# Antibody substitutions against a Chloroflexota nucleotidyltransferase domain

The target is a polymerase beta nucleotidyltransferase domain-containing protein from unclassified Chloroflexota.

Target sequence: MRDALPKLSRRRRAALRARYGLASATLFGSAARGQLGPASDIDVAVRFSGPPKLRDLLDLERELEDAFDRDVDIVLQDSVKPRLRREIERSGVPLLP

Starting antibody Fv, with the heavy and light chains each numbered sequentially: VH: QVQLVESGGGVVQPGRSLRLSCASSGFSFTSALFHWVRQPPGKGLEWVAFIGYKDGLKYYSDSVKGRFTISRDNSKNTVYLQMNSLRAEDTALYYCARTDYDDDYNLPLPYWGQGTLVTVSS VL: EIVLTQSPSSLSASVQDRVTITCRASQVVENELAWFQQKPGKAPKLLIYAASNLQSGVPSRFRGSGSGTDFTLTISSLQPEDFATYYCQQYYIVPLTFGGGTKVDIK

Computed backbone of the complex, before any changes:
């Protein structure tokens, strides 16, 4: 994690993967570059292993906000524009290694 | 209490674009979740797209993915559907539907607008 | 995606009849199944959510039952205002899906 973010424990990371069926979760934007401002949202790109439950789309964002004690913006990695997808792939920081 | 008013429908040629609007009144727009649902004339209901609390959490049906974009402007209490590369099969009455998320995870669609008609025809 | 199969596709009934409509899901949707009523020229109206919970303002003659994959909407005593098309809908997994509808006509 970058200097300003609390780290997720290995146990918590495994639990998030199992509960939400995540294929990946990747930090991007200012948090990934170590440039997170005091009021900045954390940007996270996700992929699901299969079609997600509607509740899981909503619950995951909320659970990550609780874990980081800060607003989290989730995007679906497969639905973003190619420029942003390339940024995530090149400069993103995996949250679920 | 909650009212939804769709607008922006019309008759357009294939390949053209339209933007639909859904003005939402009532409580707590920023905590509300929105869907677009369409109904071709004489046919059943088809879910089109979903947008969560924030502009980043979006999901689309396969029939519109890549062509349609859902968005929201919380300062105007309005949801949009940008429809590009329109096809004859997109002809339908387009409804905006709203639900209010709560901790009980009860996410039905109690609030619907009147619909706005989109006709894609040569 | 989850396919919802409604039966019958249409029926004719008289006022005060008991009407039963079924909805079968291709996969388990737990209890996240809704029923809507739609009259010509009107938006769908939510009747039942969470398989069996009556939406506020909906008459008690409407009842939802079932769980998992098999669901039923029952109208215990059909009224003139109940002649409409009825849709089931799952909101468990994206994409959300609707059944094909059941048209209830006056006999």
């Amino acid at each position: 994690m970058r200097d300003a973010l609390p780290k997720l424990s290995r146990r918590r990371r495994a639990a998030l993967r199992a509960r939400y069926g995540l294929a990946s979760a990747t930090l991007f934007g200012s948090a990934a570059r170590g440039q997170l401002g005091p009021a900045s949202d954390i940007d996270v790109a996700v992929r699901f292993s299969g079609p997600p439950k509607l509740r899981d789309l909503l619950d995951l964002e909320r659970e990550l906000e609780d874990a980081f004690d800060r607003d989290v913006d989730i995007v679906l990695q497969d639905s973003v524009k190619p420029r942003l997808r390339r940024e995530i792939e090149r400069s993103g920081v995996p949250l679920l290694p | 209490q909650v009212q939804l008013v769709e607008s922006g429908g019309g008759v357009v040629q294939p390949g053209r674009s339209l933007r639909l609007s859904c003005a939402s009144s009532g409580f707590s727009f920023t905590s509300a979740l929105f869907h677009w649902v369409r109904q071709p004339p004489g046919k059943g209901l088809e879910w089109v797209a979903f947008i969560g609390y924030k502009d980043g959490l979006k999901y689309y049906s396969d029939s519109v993915k890549g062509r349609f974009t859902i968005s929201r402007d919380n300062s105007k209490n309005t949801v949009y559907l940008q429809m590009n590369s329109l096809r004859a099969e997109d002809t339908a009455l387009y409804y905006c539907a709203r639900t209010d998320y709560d901790d009980d995870y009860n996410l039905p669609l109690p609030y619907w607008g009147q619909g706005t008609l989109v006709t894609v025809s040569s | 995606e989850i396919v919802l199969t409604q039966s019958p596709s249409s029926l004719s009934a008289s006022v005060q009849d008991r009407v039963t409509i079924t909805c079968r899901a291709s996969q388990v949707v737990e209890n996240e199944l809704a029923w809507f009523q739609q009259k010509p020229g009107k938006a769908p109206k939510l009747l039942i959510y969470a398989a069996s919970n009556l939406q506020s303002g909906v008459p008690s003659r409407f009842r939802g039952s079932g769980s998992g994959t098999d669901f039923t909407l029952t109208i215990s005593s059909l009224q003139p205002e109940d002649f409409a098309t009825y849709y089931c809908q799952q909101y468990y997994i994206v994409p959300l899906t609707f059944g094909g509808g059941t048209k209830v006509d006056i006999k």

All structures and binding outcomes here come from computation, and none has been measured.

## The helical face and the edge of the strand

Heavy Y105, in CDR-H3, lies against the target's helical residues R55 and D59. What happens when heavy Y105→G removes its side chain?

Prediction: Binding is essentially unchanged, so the starting design remains the incumbent, the best design so far. Glycine only grazes R55. Elsewhere, heavy Y53 gains packing and a hydrogen bond with target R62, and heavy L57 forms a backbone hydrogen bond with target I74. These gains may offset the missing ring.

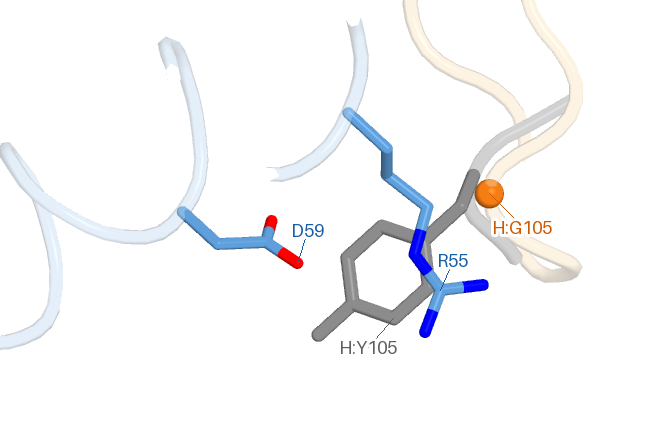
Heavy Y105→G near target R55 and D59, with the old side chain gray, the new one orange and target residues blue. Only one of the repeated predictions is pictured each time, with dashes for its possible hydrogen bonds; the text counts only contacts that most of the models share.

Light L96, in CDR-L3, makes only glancing contact with target L54. How does the larger ring of light L96→Y fare?

Prediction: The candidate is predicted to bind worse and is dropped. Tyrosine does pack against target L54, but light E32 loses its salt bridge to target R55, and light Y92 loses its hydrogen bonds to target K53 and the backbone of target L54. The added bulk probably nudges its neighbors out of position.

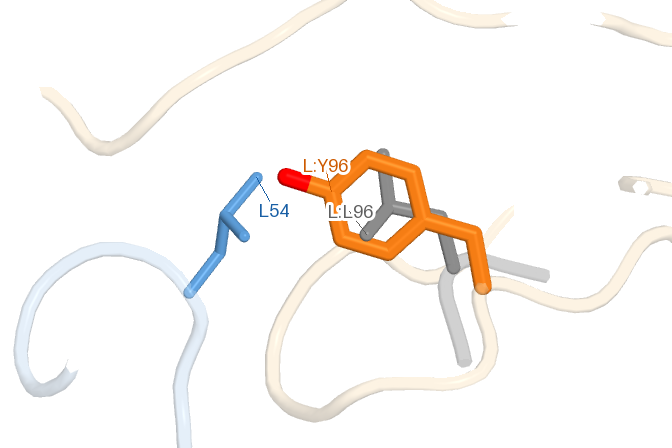
Light L96→Y beside target L54.

Heavy K54, in CDR-H2, forms salt bridges with target E65 and D73 and a hydrogen bond to the backbone of target V72. What follows from heavy K54→M?

Prediction: Predicted binding is reduced, and lysine stays. Methionine finds no lasting partner on the target. It has much of lysine's reach but lacks the charged amino group, which is probably what holds this acidic patch between helix and strand.

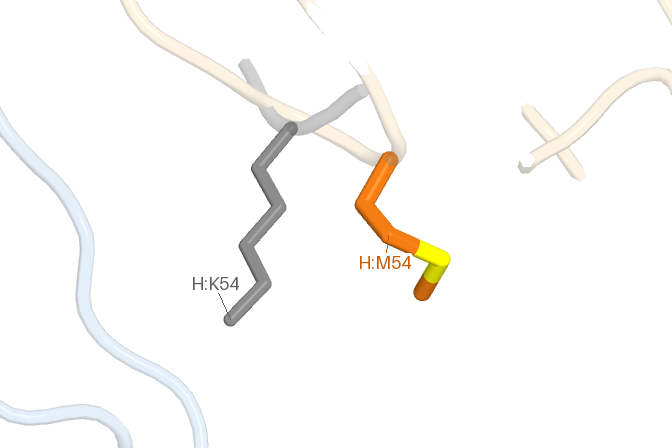
Heavy K54→M, with the old binder overlaid on the new pose and no target residue near enough to draw.

Light L96 still just brushes target L54. What does light L96→F, a ring without tyrosine's hydroxyl, do there?

Prediction: This substitution is predicted to destabilize the complex and is discarded. Phenylalanine rests against target L54, but light Y92 again loses its backbone hydrogen bond to that residue, and light V94 loses its packing with target L54 and L57. Since both aromatics do worse, the ring's bulk is a likelier cause than the hydroxyl.

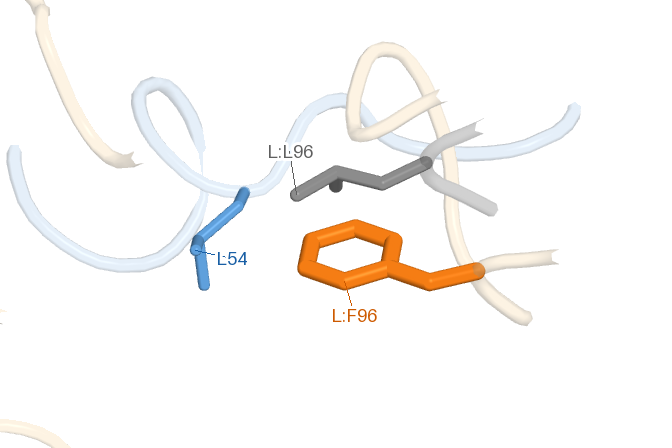
Light L96→F beside target L54.

Heavy D103, in CDR-H3, sits at the fringe of target R62. Does lengthening the acid with heavy D103→E make a difference?

Prediction: The substitution is predicted to be harmless but no help, and the incumbent stands. Despite its longer reach, glutamate settles on no target residue. A marginal contact is lost, apparently at little cost.

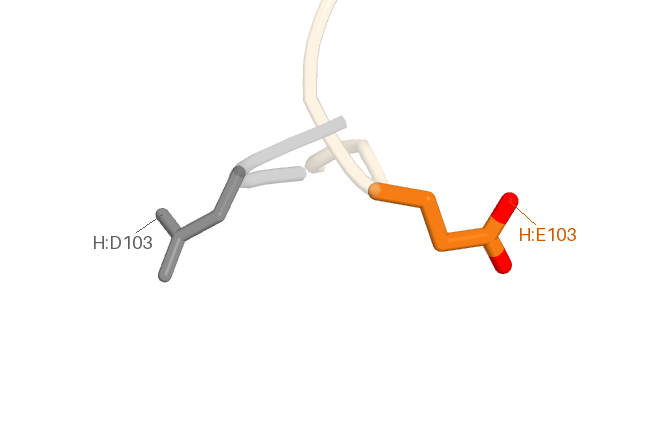
Heavy D103→E, with the old binder overlaid on the new pose and no target residue near enough to draw.

Heavy K54 engages target E65, D73 and the V72 backbone. How does a branched hydrocarbon, heavy K54→L, compare?

Prediction: Leucine is predicted to be harmful and is not kept. It makes no persistent contact with the target, and new packing between heavy F50 and target L58 does not make up the loss. Together with methionine, it suggests that this site needs lysine's charge and hydrogen bonding.

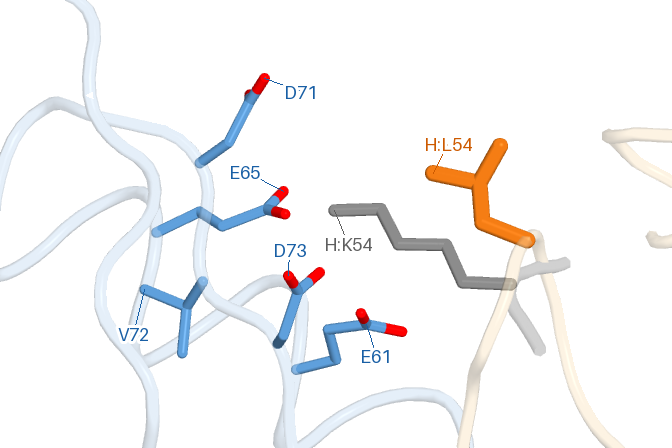
Heavy K54→L near target E61, E65, D71, V72 and D73.

## The target's P52–R62 stretch

Light V94, in CDR-L3, shares a backbone hydrogen bond with target P52 and nestles against target P52, L54 and L57. What is the effect of light V94→M?

Prediction: Predicted binding is improved, and this candidate becomes the incumbent. Methionine keeps the backbone bond and the same packing partners, so no new contact explains the gain. Its longer, flexible side chain may simply fit this nonpolar patch more closely.

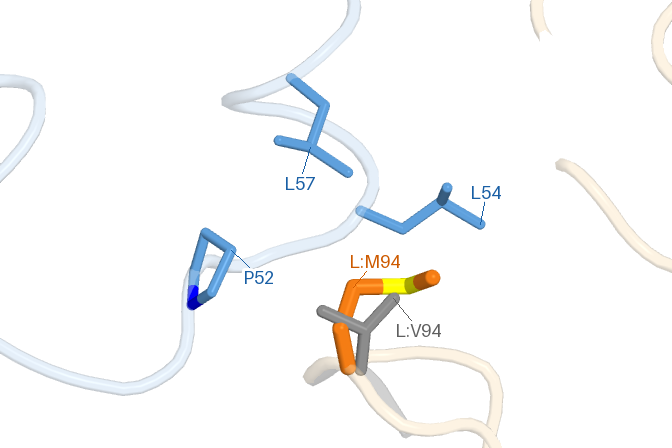
Light V94→M among target P52, L54 and L57.

In the new incumbent, heavy Y101 of CDR-H3 hydrogen-bonds to target R62. Where does heavy Y101→L leave the complex?

Prediction: Binding stays about level, so tyrosine is retained. Leucine has no consistent contact with the target, while the backbone of heavy Y105 picks up a hydrogen bond to target R55. That exchange suggests CDR-H3 has more than one comparable way to meet this helical face.

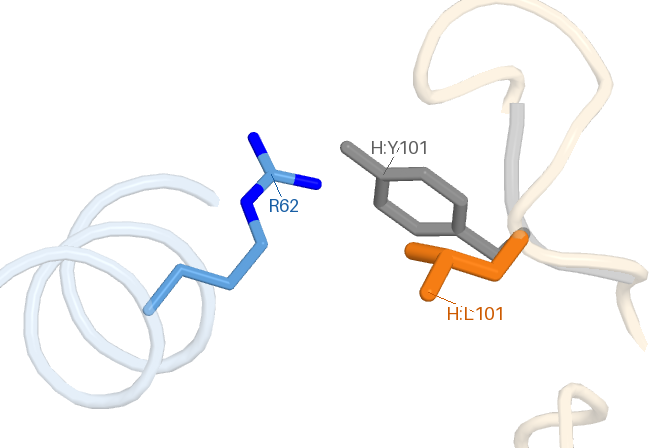
Heavy Y101→L near target R62.

Light Y92 packs against target K53, hydrogen-bonds to it, and makes a backbone hydrogen bond with target L54. How does light Y92→M perform?

Prediction: It is predicted to bind about as well as the incumbent, which stays. Methionine gives up the hydrogen bond to K53 but preserves the packing and the backbone bond. Those retained contacts probably account for most of this position's contribution.

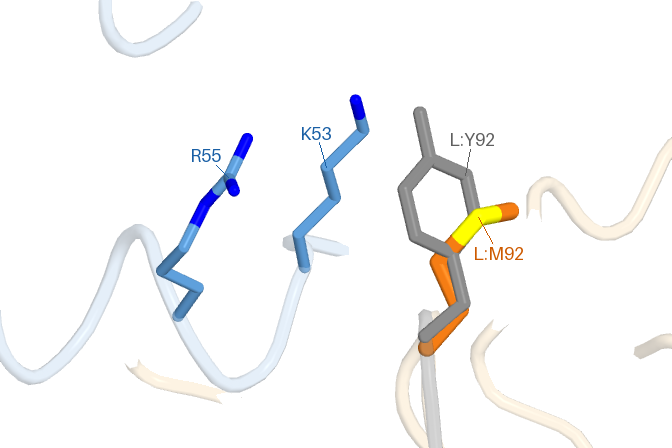
Light Y92→M near target K53 and R55.

Heavy Y53, in CDR-H2, leans on target L58 in the incumbent. What comes of heavy Y53→L?

Prediction: The substitution is predicted to stabilize the complex, and it joins light M94 in a new incumbent. Leucine makes no regular contact with the target, so the contacts do not explain the improvement. A smaller side chain might let the loop sit more comfortably, but that is conjecture.

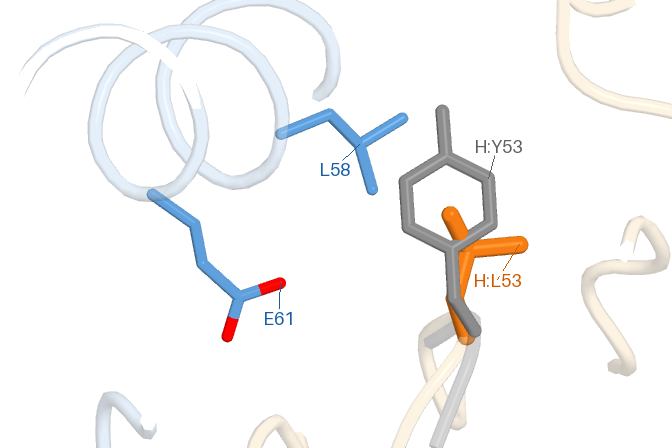
Heavy Y53→L near target L58 and E61.

## The D73–V75 strand and the helix at R62

Heavy G56, in CDR-H2, skims the target's strand at I74 and V75. What happens when heavy G56→W puts a large side chain there?

Prediction: Predicted binding is unchanged, and the candidate is set aside. Tryptophan hydrogen-bonds to target D73 and lies across D73 and V75, but heavy F50 loses its packing with target L57. There seems to be room for the ring, with gains and losses roughly cancelling.

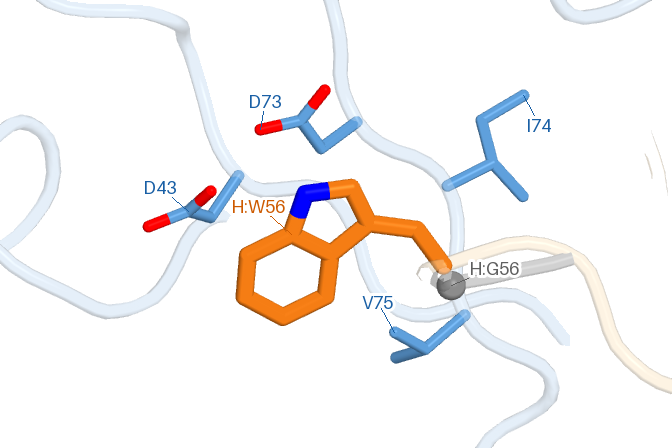
Heavy G56→W near target D43, D73, I74 and V75.

In the current incumbent, heavy D103 forms a salt bridge with target R62. How does heavy D103→W affect binding?

Prediction: The exchange is predicted to be neutral, so aspartate remains. Tryptophan packs against R62, and its backbone hydrogen-bonds to target R55. Arginine can pair with an aromatic face as well as with an acid, so the new contacts may stand in for the salt bridge.

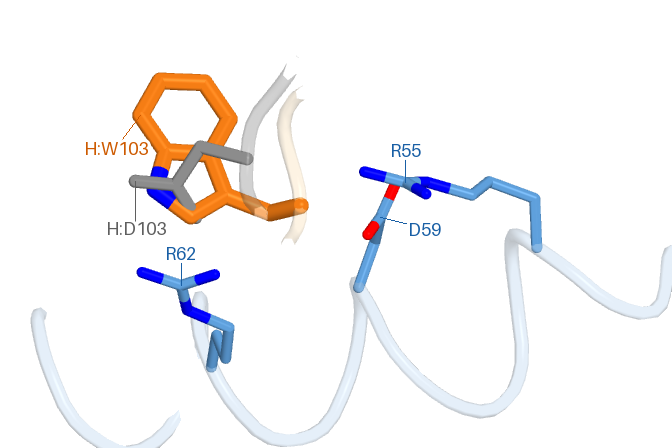
Heavy D103→W near target R55, D59 and R62.

Heavy G56 still has only a slight touch on target I74 and V75. What does the small polar side chain of heavy G56→S bring?

Prediction: Serine is predicted to be helpful and is carried forward, alongside heavy L53 and light M94. It tucks against target D73, and the framework residue heavy K65 comes into contact with target S79. Serine may add contact with the strand without the disturbance that accompanies tryptophan.

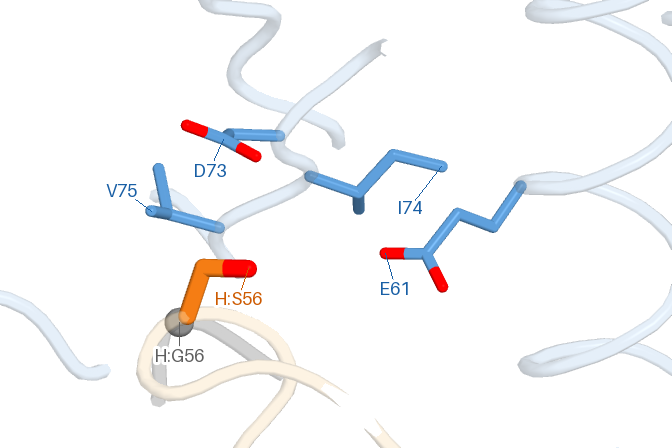
Heavy G56→S near target E61, D73, I74 and V75.

Heavy D103 remains salt-bridged to target R62. What is the result of heavy D103→S, which is small and uncharged?

Prediction: There is no clear change in predicted binding, and the incumbent holds. Serine only brushes R62, and no new contact replaces the salt bridge. With glutamate, tryptophan and serine all tolerated, this position probably contributes little, perhaps because water competes for such charge pairs.

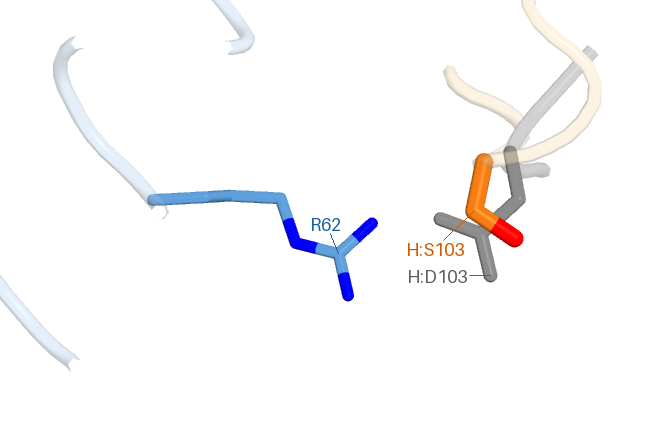
Heavy D103→S near target R62.

Heavy S56 now rests against target D73. How does heavy S56→I compare with it?

Prediction: The isoleucine candidate is predicted to bind worse, so serine stays. Isoleucine still contacts D73, but heavy K54 loses its salt bridge to target E65 and its hydrogen bond to the target V72 backbone. Heavy L57 also loses its backbone bond with target I74. Size alone is an unlikely cause, since tryptophan is tolerated in place of glycine. Isoleucine's branching close to the backbone may instead distort the loop.

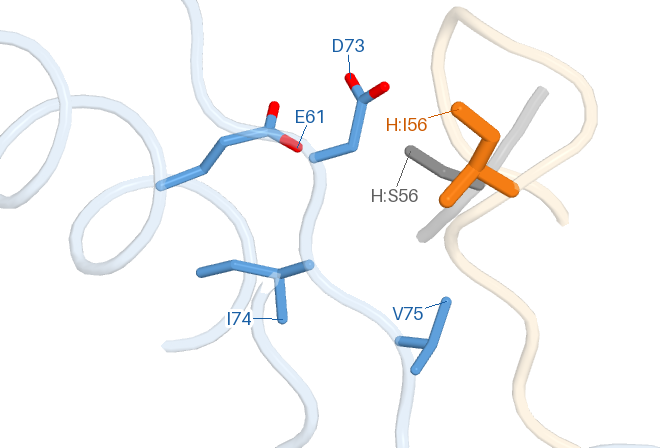
Heavy S56→I near target E61, D73, I74 and V75.

## The interface as a whole

The best design carries light V94→M, heavy Y53→L and heavy G56→S. It is predicted to bind far better than the starting antibody, and its interface is modelled with confidence.

Final sequence: VH: QVQLVESGGGVVQPGRSLRLSCASSGFSFTSALFHWVRQPPGKGLEWVAFIGLKDSLKYYSDSVKGRFTISRDNSKNTVYLQMNSLRAEDTALYYCARTDYDDDYNLPLPYWGQGTLVTVSS VL: EIVLTQSPSSLSASVQDRVTITCRASQVVENELAWFQQKPGKAPKLLIYAASNLQSGVPSRFRGSGSGTDFTLTISSLQPEDFATYYCQQYYIMPLTFGGGTKVDIK

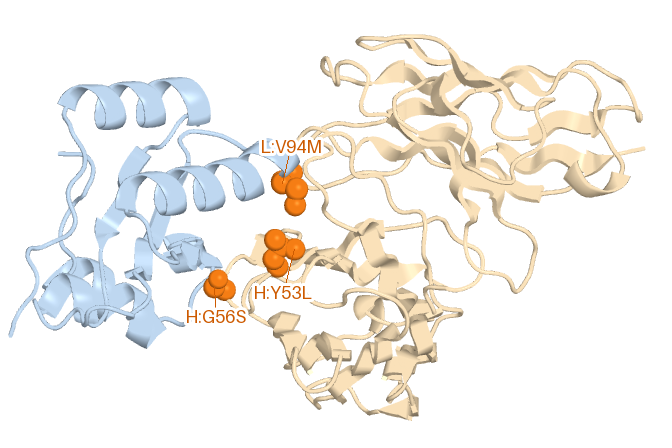
The whole final complex, with the target pale blue, the binder pale orange and the side chains that differ from the start shown as orange spheres.

The predictions favor a binder that covers the target's nonpolar patch while pairing with the acidic site beside it. On the patch at target P52, L54 and L57, methionine is preferred to valine at light 94. Light 92 and 94 hold the target's backbone, and either tyrosine or methionine serves at light 92. Light I93 and heavy L33, F50, L57 and Y59 supply further packing, though no candidate varies them.

At target E65, V72 and D73, the predictions favor lysine at heavy 54. Nearby, they favor a small serine at heavy 56, with the heavy L57 backbone bonded to target I74, and leucine over tyrosine at heavy 53. Heavy 101, 103 and 105, which face target R55, D59 and R62, appear permissive, since each can lose its side-chain contacts at little predicted cost.

The substitutions to avoid are nonpolar replacements for heavy K54, aromatic rings at light 96 and isoleucine at heavy 56. In these models, extra packing is a poor trade when it costs neighboring residues their salt bridges or backbone hydrogen bonds.